Client: The binder covers a surface of bacterial 2,3-bisphosphoglycerate-dependent phosphoglycerate mutase made of loops and helices, with charged side chains among nonpolar patches.

The target sequence is: MKTLTLLRHAKSGWDDTVARDFDRPLNAKGRKAAQVVGAHLRELGLSFDHIVASPAERVVQTIADVAAGYRQPIEPAWDKRLYLASSATLLDVARESPADAERLLMIGHNPGLEDFVLLLMGSGDPALVREAELKYPTATLAELTFDVDDWTALAPAIGTLTRFIRPRDLDPALGPSEE

The starting minibinder, which receives all the edits, is: DELKDYVRRVYAYIRRQAIRQFRREGRERELEEFLAALDRIESDPGVEMEFNGDRYEVYDPDGNLLLRFDDDADPGNTIWYVDEDGRTFRYRLF

Backbone model:
Amino acid sequence: MKTLTLLRHAKSGWDDTVARDFDRPLNAKGRKAAQVVGAHLRELGLSFDHIVASPAERVVQTIADVAAGYRQPIEPAWDKRLYLASSATLLDVARESPADAERLLMIGHNPGLEDFVLLLMGSGDPALVREAELKYPTATLAELTFDVDDWTALAPAIGTLTRFIRPRDLDPALGPSEE
Amino acid sequence: DELKDYVRRVYAYIRRQAIRQFRREGRERELEEFLAALDRIESDPGVEMEFNGDRYEVYDPDGNLLLRFDDDADPGNTIWYVDEDGRTFRYRLF
Repeated sequence: MKTLTLLRHAKSGWDDTVARDFDRPLNAKGRKAAQVVGAHLRELGLSFDHIVASPAERVVQTIADVAAGYRQPIEPAWDKRLYLASSATLLDVARESPADAERLLMIGHNPGLEDFVLLLMGSGDPALVREAELKYPTATLAELTFDVDDWTALAPAIGTLTRFIRPRDLDPALGPSEE
Repeated sequence: DELKDYVRRVYAYIRRQAIRQFRREGRERELEEFLAALDRIESDPGVEMEFNGDRYEVYDPDGNLLLRFDDDADPGNTIWYVDEDGRTFRYRLF
């Protein structure tokens, strides 16, 4: 069994002094959300034996804040292909994972991450499936399991959605608060 | 090129999200009007899309904002757009 965990970077800020999207940092709410997600990973006792991440600044910062909450280092292989990747590219990257890796973490961007969950998902708890089909928010973790022996066998519609965890599920203050 | 392909995928994504969310709320007329505006904007060779983290914006050649889509707006997507007559529309979806 292989386990794929997908993490969308945390919330970015609007800052008109940033020249490139690649360099756009997290905002304060995003940093807090990433730390809370990291603490939750620690509470669940989750670990990853292969980690691939987009090198965009908001992903770098997401990983740093997740690691702070997790209280363990998170050291990804940086892969430029994950920056604004399509689901097809994400599938290619996932299929390149070492055969002996059992727990893959990928950190990246929408719309590709949402598209990738929808591509891979064949089953899951109806409530989780419904939320994943509606919206994949920033700092949200999706976990799928696959009854395969090798990552090269990853294919559409064979995954089981086993977790879909949003920051607001962990701390209501991180959810909707708009006046 | 890769940028043009990404822009195409973002428009497709915006369309998918609008269809899901407006229909969930029973707002079919507003959806039809938005999709017509989105088609017009996407087909205009003079517009340019800008990416701002979790926000997508489309501008005309004069720098006027035509469309704003907040991918992670609370509680859901927030859509702002200008129709052919210059009327502005704002939707907060959940």

Consultant: All structures and effects on binding here are model predictions, with no assay behind them. Each variant is built on and compared with the incumbent, the best design so far.

Client: What does D71E do? Loop residue D71 forms a salt bridge with target R8, and its backbone hydrogen-bonds to target K135.

Consultant: Predicted affinity decreases, so the starting design stays. Glutamate keeps both interactions, leaving the loss unexplained, though its extra length may fit less comfortably.

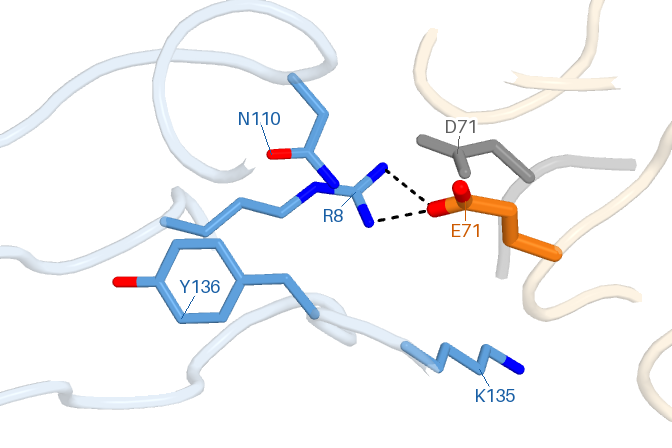
D71E near target R8 and K135, with the old side chain gray, the new one orange and target residues blue. These views use one predicted model apiece and draw its polar contacts as dashes; some don't hold up in repeat predictions, and the text doesn't count them.

Client: How about R16K with G76N? R16, on the first helix, pairs with target E114 and D115, while loop residue G76 grazes target K135.

Consultant: Predicted affinity is essentially unchanged, and neither edit is kept. Lysine makes both salt bridges, and N76 stays peripheral. Either positive side chain seems to suit this acidic pair.

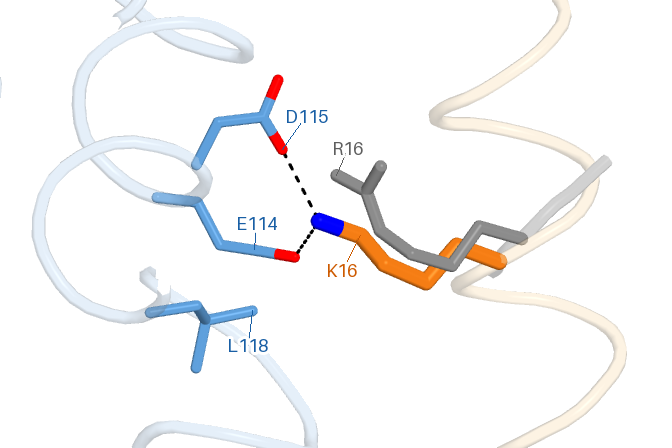
R16K beside target E114, D115 and L118.

Client: And R20E with F94V? Helix residue R20 forms a salt bridge with target E114, lies against target E133 and hydrogen-bonds to its backbone. Terminal F94 brushes target L134.

Consultant: This variant is expected to be a much weaker binder and is dropped. No reliable binding arrangement emerges. A negative charge facing two glutamates is the likely problem, although F94V may contribute.

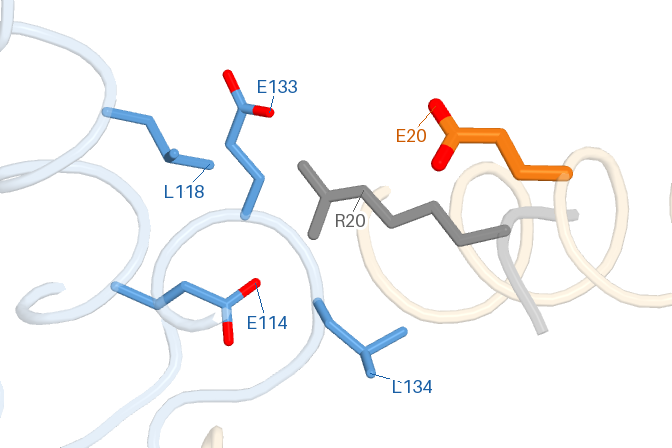
R20E, overlaid on the incumbent's pose, near target E114, E133 and L134.

Client: What about D54H and R55S? Loop residue D54 lightly touches target R8, K11, S12 and T138, and R55, on the second strand, rests on target W14.

Consultant: The pair is predicted to destabilize the complex severely, so the incumbent stands. The binder's placement becomes uncertain. Losing an acid near basic residues could matter, as could losing a long side chain over the tryptophan ring.

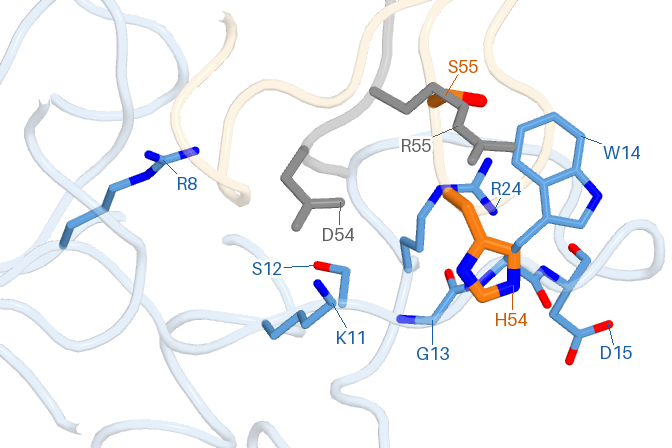
D54H and R55S, overlaid on the incumbent's pose, near target R8, K11 and W14.

Client: How do P75D and F94R fare? Loop residue P75 just reaches target R168 and P176, and F94 has that faint contact with target L134.

Consultant: The variant is a better predicted binder and becomes the incumbent. D75 nestles against target R168 and P176, forming a salt bridge with the arginine, while R94 pairs with target E178. Complementary charges at two marginal positions plausibly help, though their shares cannot be separated.

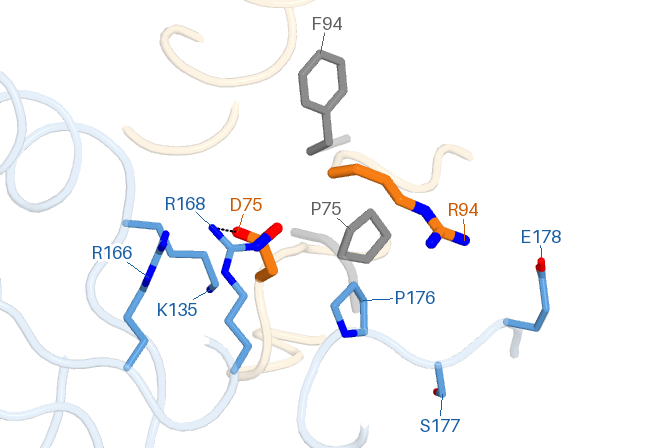
P75D and F94R near target R168, P176 and E178.

Client: What follows from R55N with D74S? R55 lies on target W14. Loop residue D74 sits against target K29, L174 and P176, with a salt bridge to the lysine.

Consultant: Predicted affinity decreases, and both edits are discarded. N55 still contacts W14, but S74 only skims its neighbors. The lost bridge to K29 is a likely cost, and a new one between binder R92 and target E179 does not make up the deficit.

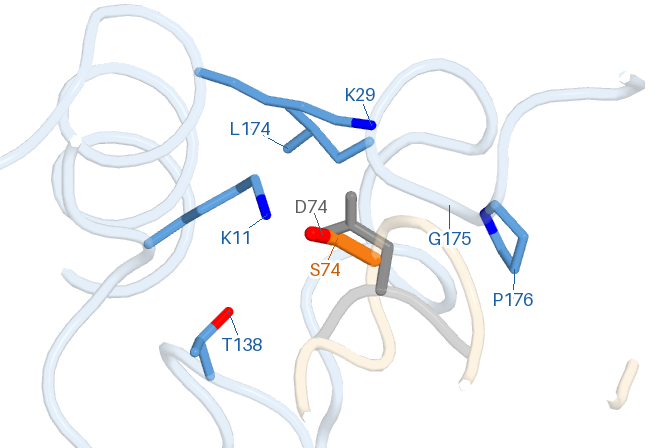
D74S near target K29, L174 and P176.

Client: And F51Q with N77T? F51, on the first strand, is in light contact with target D21 and R24, as loop residue N77 is with target K135.

Consultant: This is a far poorer predicted binder, with no dependable pose, and it is set aside. Such faint contacts do not explain that. Perhaps the edits disturb the binder's own fold.

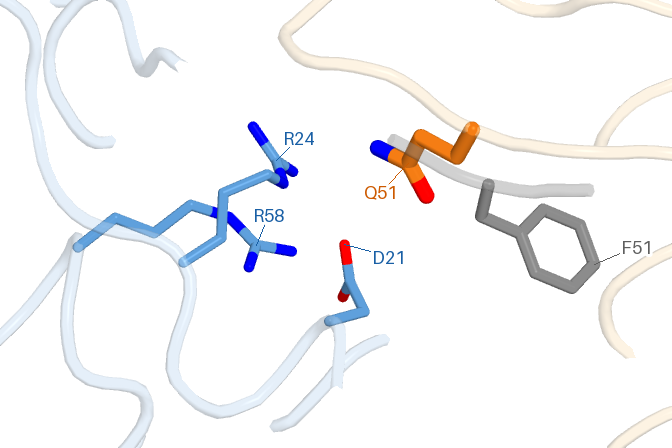
F51Q near target D21, R24 and R58.

Client: What about Y6L and R9Q, both on the first helix? Y6 rests on target L84 and P111. R9 lies against target S86 and hydrogen-bonds to the backbone of target L84.

Consultant: Together they are predicted to destabilize the complex, so neither stays. L6 retains L84 but loses P111, and Q9 retains S86 without the hydrogen bond. Both shorter side chains may simply reach less of the surface.

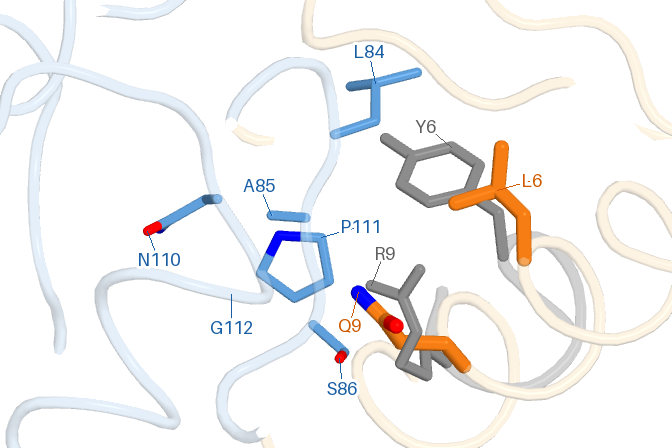
Y6L and R9Q near target L84, S86 and P111.

Client: How does D71H with A73R compare? D71 now makes salt bridges with target R8 and K135, and A73, in the same loop, sits against target P137.

Consultant: Predicted affinity decreases sharply, and the incumbent remains. The model cannot place this binder with confidence. Removing an acid and adding a bulky positive residue probably suits this basic region badly, but either edit could dominate.

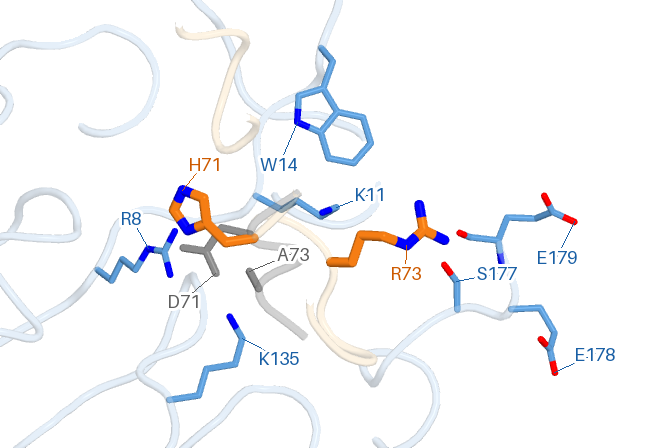
D71H and A73R, overlaid on the incumbent's pose, near target R8, K11 and K135.

Client: What of Y6M with R16Q? Y6 covers target L84 and P111, and R16 bridges target E114 and D115.

Consultant: The variant is expected to be a much weaker binder and is not kept. M6 preserves both contacts, whereas Q16 loses the salt bridges and only grazes target D115 and L118. Binder R20 also leaves target L134, while binder Y13 and D71 gain hydrogen bonds. Since lysine was tolerated at 16, the missing charge is the likelier cause.

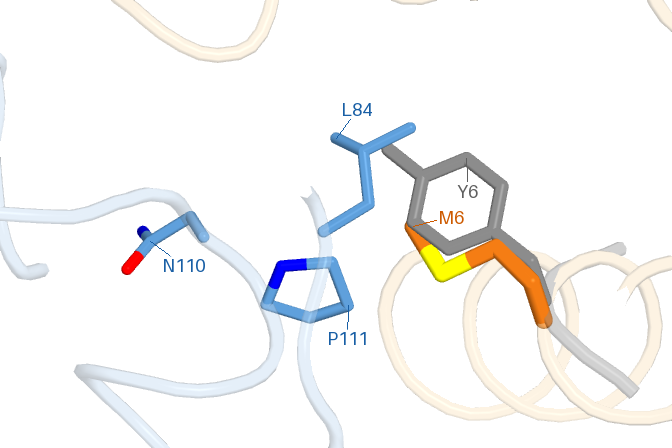
Y6M near target L84, N110 and P111.

Client: And Y13F with N52F? Helix residue Y13 lies on target P111 and E114 and hydrogen-bonds to target N110. N52, on the first strand, contacts target W14 and R24, hydrogen-bonding to the latter.

Consultant: These edits are predicted to stabilize the complex, and both join the incumbent. F13 keeps its packing, and F52 leans on target R24. Both hydrogen bonds go, as does binder R20's bridge to E114, but binder D71 now bonds to N110. Aromatic packing may matter more here than the lost polar groups, though neither edit is isolated.

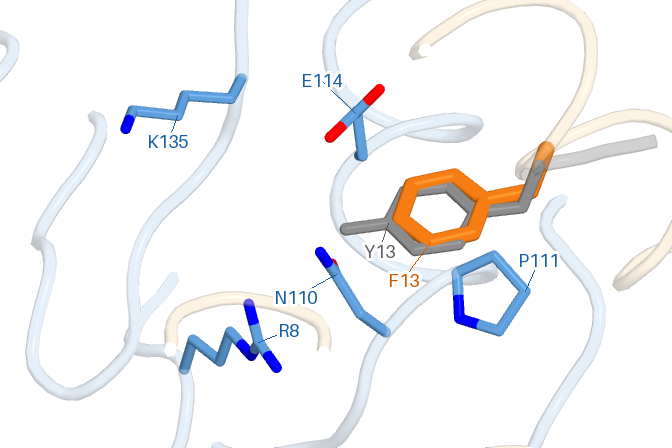
Y13F near target N110, P111 and E114.

Client: What does Q17R do? Helix residue Q17 hydrogen-bonds to target E114 and the backbone of target L134, and lies along target K135.

Consultant: Predicted affinity increases, and R17 is carried forward. It forms a salt bridge with E114 while staying against K135, so charge pairing is the probable benefit. Binder Q21 also gains contact with target L134, D72 a salt bridge with target K11, and D74 a backbone hydrogen bond to target S177.

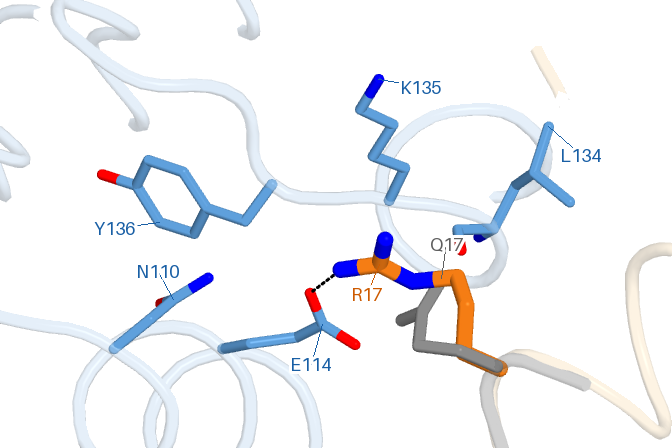
Q17R near target E114, L134 and K135.

Client: How about R20H with D74P? R20 lies against target E133 and bonds to its backbone. D74 pairs with target K11 and K29, and its backbone bonds to target S177.

Consultant: That combination is a much poorer predicted binder, so the incumbent holds. H20 scarcely reaches E133, P74 keeps only a backbone bond with S177, and binder Q21 leaves target L134. Binder R9 and R92 gain hydrogen bonds, but losing charged residues at two separate sites probably outweighs them.

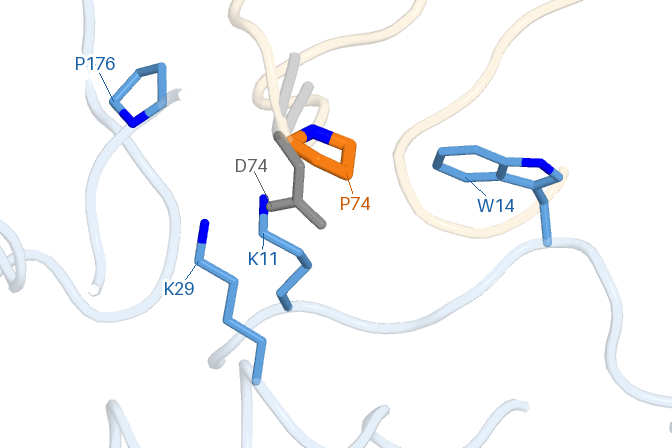
D74P near target K11, K29 and P176.

Client: What happens with Y56Q and G76F? Y56, on the second strand, brushes target N110 and P111, and G76 brushes target P176.

Consultant: They are predicted to destabilize the complex greatly and are left out. F76 settles against P176, but Q56 has no consistent target contact, and binder D72 loses its packing on target P137 and hydrogen bonds with target T138. The large ring may displace that loop, or Y56 may have supported it.

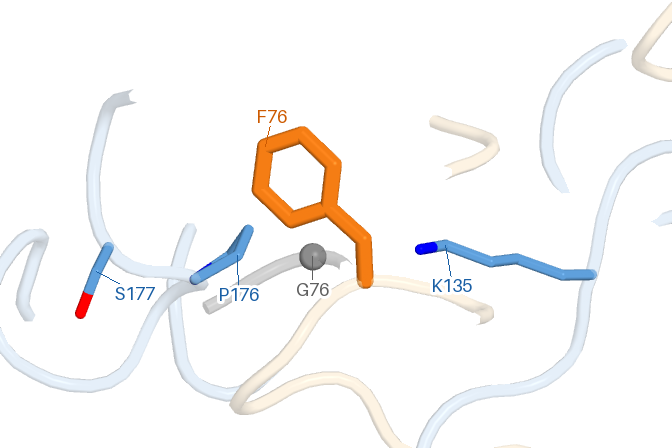
G76F near target K135, P176 and S177.

Client: And R9K? In the incumbent, R9 rests against target S86.

Consultant: It is expected to be a weaker binder, so arginine stays. K9 still touches S86 and binder D72 gains contact with target K135, but binder R17 now sits close to that lysine's like charge. Repulsion might contribute, though the local contacts offer no clear explanation.

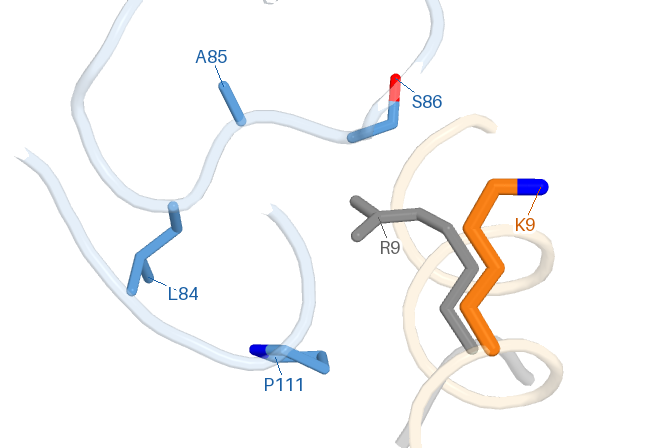
R9K near target L84, A85 and S86.

Client: Which design comes out best overall?

Consultant: The one carrying Y13F, Q17R, N52F, P75D and F94R. It is a far better predicted binder than the start, with a confidently modelled interface. In that model F52 rests on target W14, and the earlier salt bridges of D75 and R94 are not evident.

Its sequence is: DELKDYVRRVYAFIRRRAIRQFRREGRERELEEFLAALDRIESDPGVEMEFFGDRYEVYDPDGNLLLRFDDDADDGNTIWYVDEDGRTFRYRLR

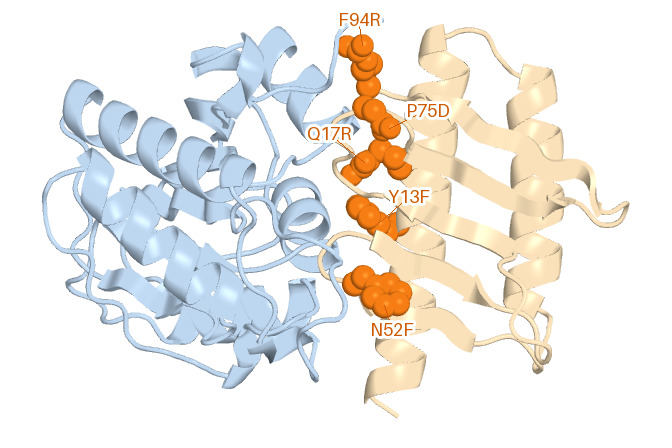
The whole final complex, with the target pale blue, the binder pale orange and side chains that differ from the start as orange spheres.

Client: So what does this target want from a binder?

Consultant: The predictions favor a positive helix beside an acidic loop. On the binder's helix, they favor arginine or lysine at 16 and arginine at 17 and 20, facing target E114, D115 and E133. Aromatic rings at 6 and 13 cover target L84 and P111, and arginine is preferred at 9.

In the binder's loops, they favor aspartate at 54 and 71 for target R8, and at 72 and 74 for target K11, T138 and K29. Binder F52 and R55 supply broad or long side chains over target W14.

They argue against neutralizing or reversing those charges, lengthening D71, or adding bulk at 73 or 76, though most of that evidence comes from paired edits. They also suggest caution with binder F51, Y56 and N77, whose faint target contacts may understate their importance.